Biochemist: The target is a response regulatory domain-containing protein, possibly just one domain of it: MRKILAVDDDKDILEVLQFILEDSGYQVDTLSDGHQLFECLNNSLPDLILMDIMLNGLDGRDLCKNVKLNIKTHSIPVIMISASHTISDVLKQDCAPDDFLAKPFDINILLNKIQRQFAA

The starting nanobody, numbered sequentially along its chain, is: QVQLQESGGGLVQPGGSLRLSCIASGRTSSLGVMGWFRQVPGKERTFVSGINLGSDSTYYVNSVKGRFTISRDRAKNTVYLQMNSLKPEDTAVYYCAALDGRELTLYWGQGTQVTVSS

Computed backbone of the complex, before any changes:
Amino acid sequence: MRKILAVDDDKDILEVLQFILEDSGYQVDTLSDGHQLFECLNNSLPDLILMDIMLNGLDGRDLCKNVKLNIKTHSIPVIMISASHTISDVLKQDCAPDDFLAKPFDINILLNKIQRQFAA
Amino acid sequence: QVQLQESGGGLVQPGGSLRLSCIASGRTSSLGVMGWFRQVPGKERTFVSGINLGSDSTYYVNSVKGRFTISRDRAKNTVYLQMNSLKPEDTAVYYCAALDGRELTLYWGQGTQVTVSS
């Protein structure tokens, strides 16, 4: 069973995502405080990280960069959820995420992108 | 930008049924999921059921599977929660929620009380 870590500062969003993803056959852990990301990763490594760019007090792009620079975590796929940024700008950054999900989206698009990362 | 209006709550005996409705209005074209949360006083609000507005796939928390059915009417921009075989532990304020994919944010209704007691 593949494990997803979902990171978003809104706990109700995380609960909706958790049930959708668990219904799709994934094990899901959630994190509402992005400052705790590396403590969480030290305790348990997920098979994929789903992370919102807009985190209270943090930029998810910086967290993604740190995940990709860390020798223990750099191979974990990261999908970033973005409200309005161009794909090329995000993907051209050093330590870019493996994919991103532009808003607005159908939840099936999210599920397809997750499935694609696991098939690669 | 999106307004949600619930109706259909009330008082019912154990084993009874209620049907909740939630009408969405405003800028609804970016909504991807609609559903229901419930809150018992003094406790955190928790997810009950949801429906994917693109695929009509439905989701339920285990405690309501087989008793509750979520559905929608596309023409009326309305989502329904049919609640059967109600138990006292289903007593709560039920909130309609809609996930806006543009900002990955939830819009909330004002809540409707469901009370299951003899």

Structural biologist: Every structure and effect on binding here is a computed estimate, not a measurement.

Biochemist: Should the Ser55Ala variant bind worse than the starting design?

Structural biologist: No, it is predicted to bind about the same. Neither side chain at this CDR2 position keeps steady contact with the target. Elsewhere, binder Val33 reaches target Ile20 and binder Ser57 hydrogen-bonds to target Asp23, without evident benefit. The starting design remains the parent sequence.

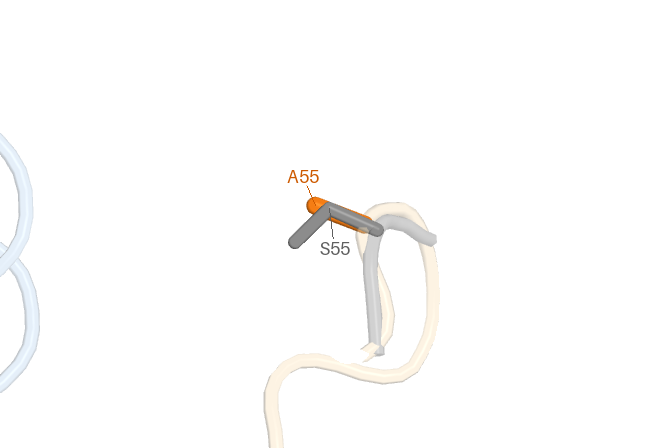
Ser55Ala, with the old binder laid onto the new pose and no target residue near enough to draw; close-ups show the old side chain gray, the new one orange and target residues blue. Here and below, any dashes link polar atoms that lie close in one sampled model; the description keeps to bonds found in a majority of the models.

Biochemist: Does binding go down after Leu104Glu, in CDR3?

Structural biologist: Yes, predicted binding falls sharply. The leucine rests against target Ile13, Ile81 and Phe105, a hydrophobic patch where a helix, a strand and a loop meet. The variant cannot be placed reliably, but burying a carboxylate there would plausibly be costly.

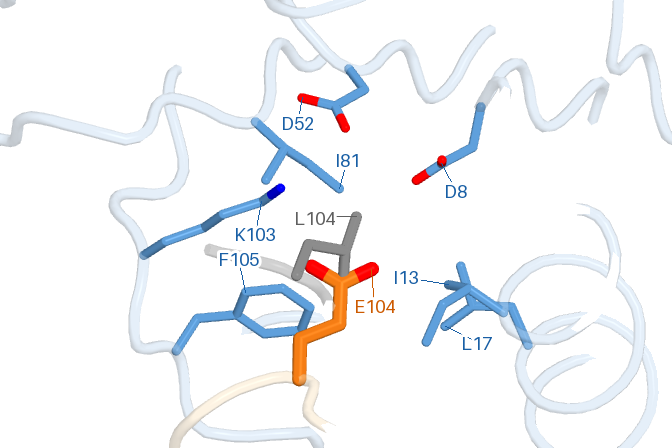
Leu104Glu, with target residues including Ile13, Ile81, Lys103 and Phe105.

Biochemist: Would Leu104Lys compromise the hold on the target?

Structural biologist: Yes, the modelled hold weakens, though less than with glutamate. The binding arrangement is again uncertain. Lysine has a hydrocarbon stem, but its charged tip probably suits leucine's nonpolar surroundings poorly.

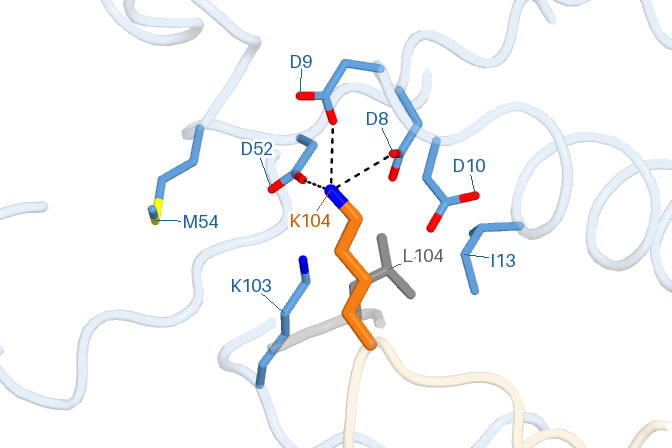
Leu104Lys, with target residues including Asp8, Asp10, Ile13 and Asp52.

Biochemist: Does Leu104Arg improve recognition?

Structural biologist: No, predicted recognition worsens, with no dependable geometry to inspect. Charges of both signs fare worse than leucine, which suggests that its hydrophobic contacts matter. Leu104 stays.

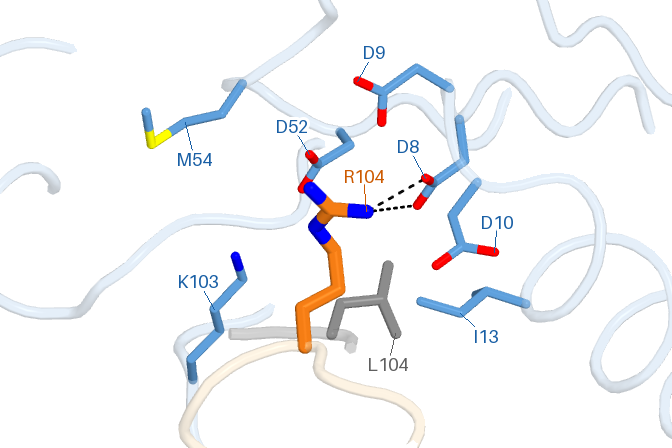
Leu104Arg, with target residues including Asp8, Asp9, Ile13 and Asp52.

Biochemist: What is your verdict on Leu106Asn?

Structural biologist: Strongly unfavourable; computed binding drops a long way. This CDR3 leucine lies against Asp12 and Ile13 on the target's helix. The variant's position is unresolved, but a polar amide presumably covers that surface less well. The parent sequence is unchanged.

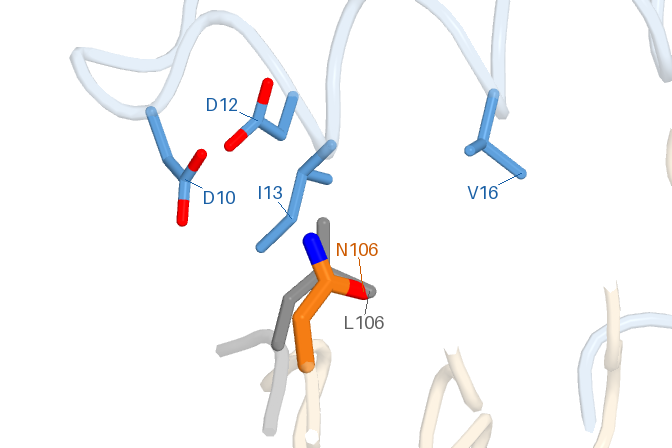
Leu106Asn, with target Asp10, Asp12, Ile13 and Val16.

Biochemist: Should Gly101Arg bind worse than the parent sequence?

Structural biologist: No, it is predicted to bind far better. The CDR3 glycine only grazes target Pro104 and Phe105. Arginine forms a salt bridge with target Asp106, leans against target Ile107 and makes a backbone-to-backbone hydrogen bond with it.

The interface also shifts. Binder Val33, in CDR1, gains target Val16, Phe19 and Ile20, while binder Tyr59 leaves target Ile20 and Asp23, and binder Val61 leaves target Phe19. The gain may come from both the new anchor and this resettling. This variant becomes the parent sequence.

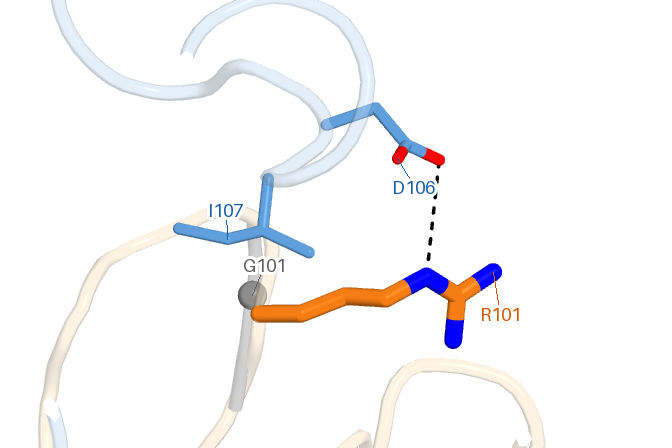
Gly101Arg, with the old binder laid onto the new pose, beside target Asp106 and Ile107.

Biochemist: After Leu99Phe, does binding go down?

Structural biologist: No, predicted binding goes up. Leucine at this CDR3 position touches target Val16, whereas phenylalanine spans Val16 and Ile20, a helical turn apart. The larger ring likely covers this hydrophobic face more fully, although binder Glu103 loses touch with target Pro104. Phe99 joins Arg101 in the parent sequence.

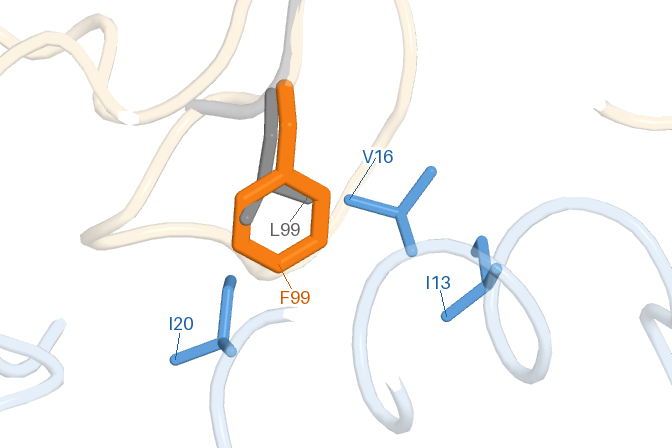
Leu99Phe, with target Ile13, Val16 and Ile20.

Biochemist: Would Arg102Trp compromise the hold?

Structural biologist: Unlikely; the modelled hold stays about the same. This CDR3 arginine lies against target Phe105 and shares a backbone hydrogen bond with it. Tryptophan keeps both interactions and also touches target Asp106, but that brings no clear gain, so the edit is not kept.

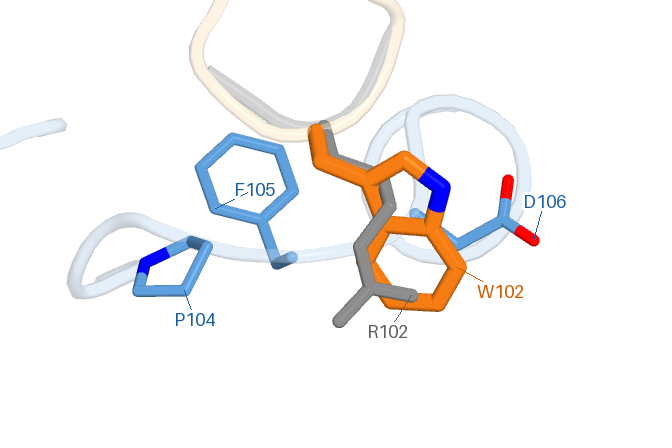
Arg102Trp, with target Pro104, Phe105 and Asp106.

Biochemist: Does Arg102Tyr confer better recognition?

Structural biologist: Yes, predicted recognition improves. Tyrosine retains the backbone bond and contact with target Phe105 and adds contact with Asp106, while binder Arg101 loses its salt bridge to that aspartate. Tryptophan touches the same residues, so the contacts don't explain the difference; perhaps the smaller ring fits this loop better. Tyr102 enters the parent sequence.

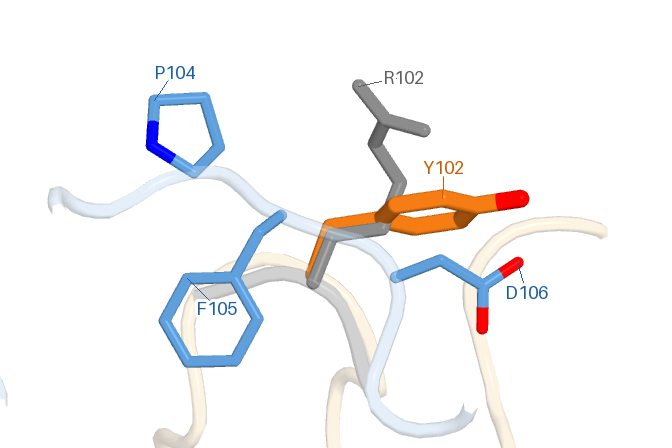
Arg102Tyr, with target Pro104, Phe105 and Asp106.

Biochemist: How do you judge Phe99Met?

Structural biologist: Very unfavourable; predicted binding falls steeply. Methionine keeps target Val16 but trades Ile20 for Ile13. Binder Arg101 regains its salt bridge and binder Glu103 its contact with target Pro104, yet these do not compensate. Both leucine and methionine miss Ile20, suggesting that the ring's reach or shape matters beyond hydrophobicity alone. Phe99 stays.

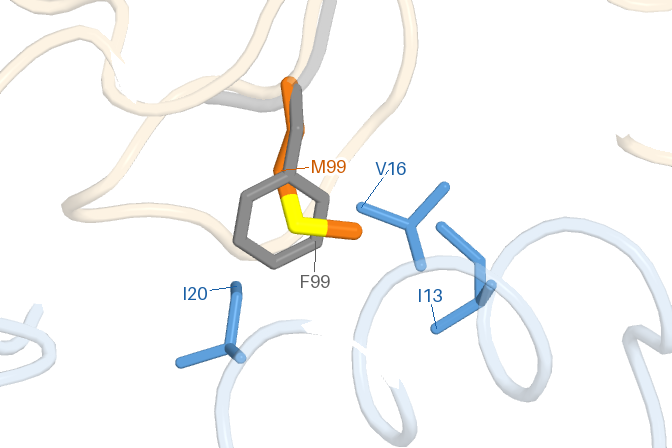
Phe99Met, with target Ile13, Val16 and Ile20.

Biochemist: Should Leu104Asn bind worse than the parent sequence?

Structural biologist: Yes, far worse in the prediction. Leucine now lies against target Phe105, and asparagine does too. However, binder Tyr102 loses its packing against that ring, while binder Phe99 picks up target Ile13. As with the charged replacements, a polar group seems a poor partner for this patch, and it may unsettle neighbouring residues. The edit is dropped.

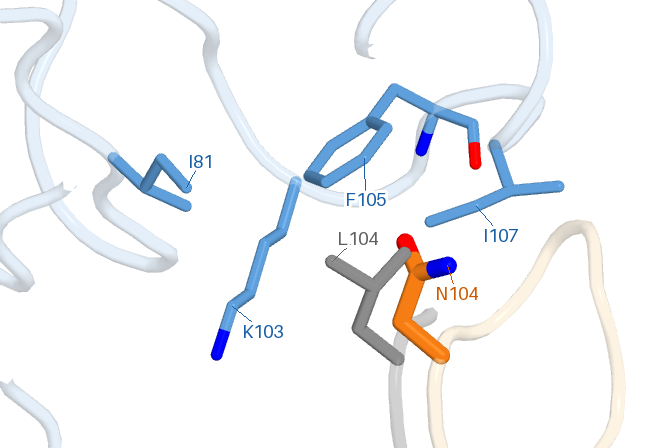
Leu104Asn, with target Ile81, Lys103, Phe105 and Ile107.

Biochemist: Does binding drop with Thr58Phe?

Structural biologist: No, predicted binding stays level. In CDR2, threonine and phenylalanine alike merely brush target Phe19. A larger hydrophobic side chain apparently offers little if it cannot engage the surface. The parent sequence keeps Thr58.

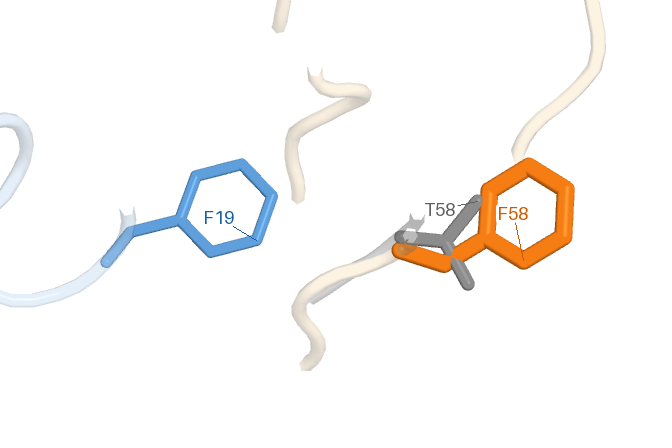
Thr58Phe, with target Phe19.

Biochemist: Is Glu103Leu likely to loosen the hold?

Structural biologist: No, the computed hold is about the same. The CDR3 glutamate has a hydrogen bond involving backbone with target Lys103, whereas leucine only skims target Lys103 and Pro104. Binder Arg101 recovers its salt bridge to target Asp106. These changes may offset each other, or neither may matter much. Glu103 is retained.

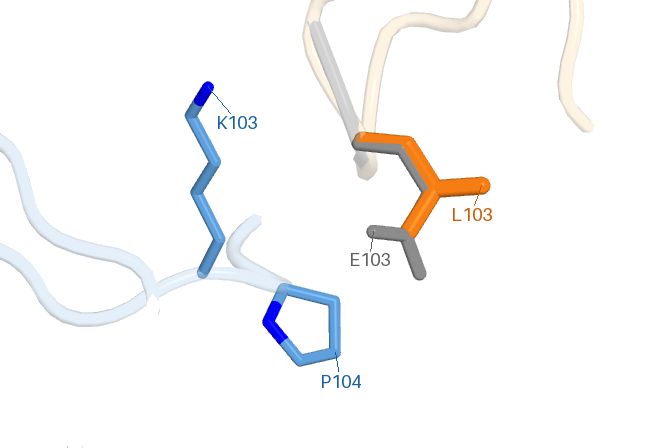
Glu103Leu, with target Lys103 and Pro104.

Biochemist: Does Tyr102Leu improve recognition?

Structural biologist: No, predicted recognition worsens. Leucine preserves the backbone bond to target Phe105 and contact with Phe105 and Asp106. Binder Phe99 even gains target Ile13, and the Arg101 salt bridge returns. The contacts don't account for the decline, though a flat ring may fit here better than a branched chain.

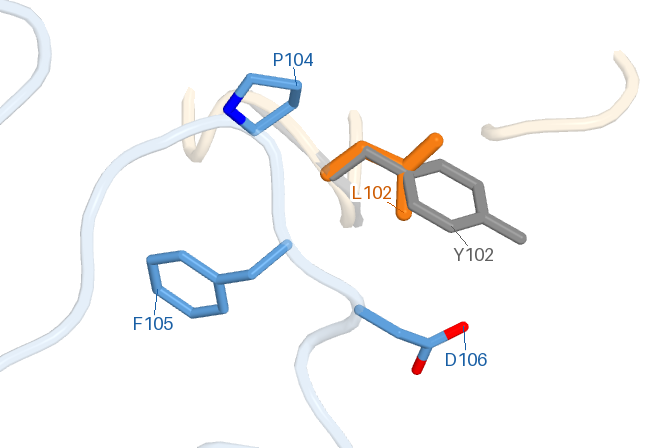
Tyr102Leu, with target Pro104, Phe105 and Asp106.

Biochemist: What verdict does Tyr102Gly get?

Structural biologist: Unfavourable; modelled binding goes down. The backbone bond to target Phe105 survives, but the packing against Phe105 and Asp106 disappears, even as binder Leu104 reaches target Ile81 and Lys103. Tyrosine's side chain therefore seems to contribute, and glycine may also make the loop more flexible.

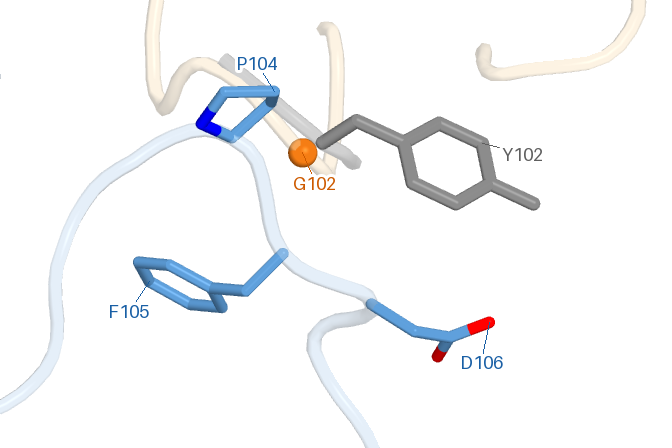
Tyr102Gly, with target Pro104, Phe105 and Asp106.

Biochemist: Should Tyr102Asp bind worse than the parent sequence?

Structural biologist: Yes, it is expected to bind much worse. Aspartate keeps the backbone bond and contact with target Phe105 but loses Asp106, and binder Leu104 again gains target Ile81 and Lys103. Since this is worse than having no side chain, the negative charge is probably unwelcome near target Asp106. Tyr102 stays.

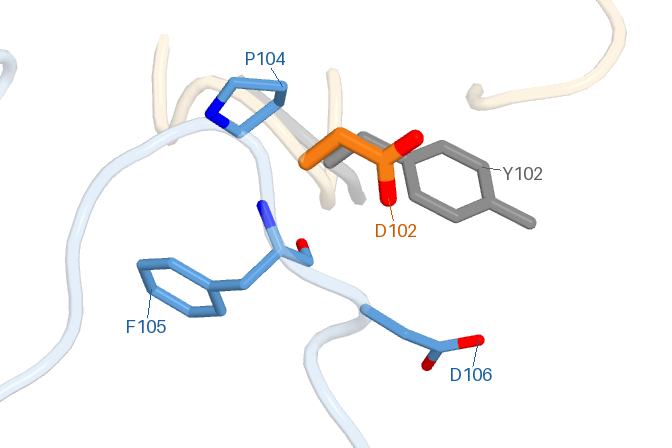
Tyr102Asp, with target Pro104, Phe105 and Asp106.

Biochemist: After Leu106Asp, does binding go down?

Structural biologist: Yes, predicted binding drops heavily. The leucine now covers target Asp12, Ile13 and Val16, and the variant has no trustworthy placement. Asparagine also does badly here, so loss of hydrophobic cover is the likely shared cause, with repulsion from Asp12 a possible extra cost. Leu106 stays.

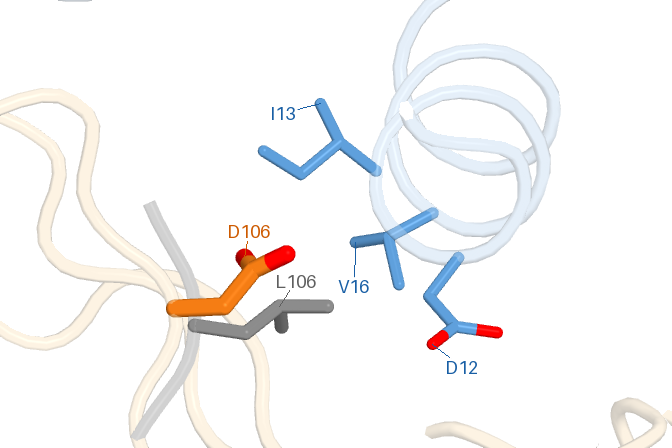
Leu106Asp, with the variant laid onto the earlier design's pose, beside target Asp12, Ile13 and Val16.

Biochemist: Which design comes out best overall?

Structural biologist: The one carrying Leu99Phe+Gly101Arg+Arg102Tyr, which has a confidently modelled interface and is predicted to bind far better than the start: QVQLQESGGGLVQPGGSLRLSCIASGRTSSLGVMGWFRQVPGKERTFVSGINLGSDSTYYVNSVKGRFTISRDRAKNTVYLQMNSLKPEDTAVYYCAAFDRYELTLYWGQGTQVTVSS

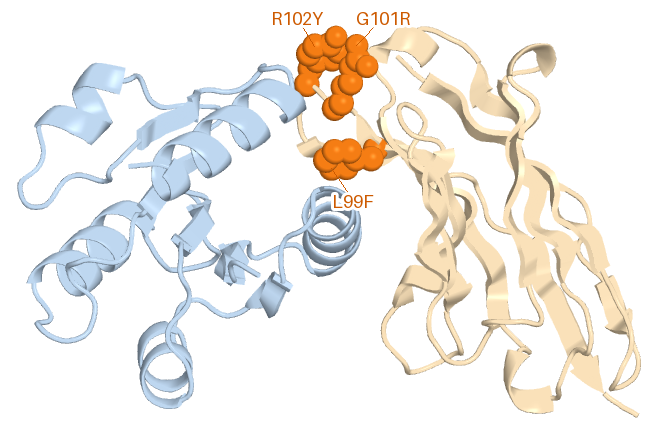
The whole final complex, with the target pale blue, the binder pale orange and side chains that differ from the start as orange spheres.

Biochemist: So what does this target want from a binder?

Structural biologist: The predictions favour hydrophobic cover of its helix at Ile13, Val16, Phe19 and Ile20, together with a grip on its Lys103 to Ile107 stretch. On the binder, that means phenylalanine at 99 to span the helix, and leucines at 104 and 106 against target Phe105 and the helix respectively. Arginine at 101 and tyrosine at 102 are favoured along the target's Phe105 to Ile107, where they combine packing with backbone hydrogen bonds. The Arg101 salt bridge looks dispensable, since the best design lacks it.

Around this core, binder Val33, Phe37, Phe47, Tyr59 and Trp108 lie against the helix. Binder Glu44 and Arg45 pair with target Lys11 and Asp12, and binder Asn52, Ser55 and Ser57 hydrogen-bond to target Asp23. Of these, only Ser55 is varied, and before it makes that bond, so their individual importance is uncertain. Binder positions 58 and 103 tolerate the edits tried.

The predictions disfavour polar or charged replacements at binder positions 104 and 106, methionine at 99, and leucine, glycine or especially aspartate at 102.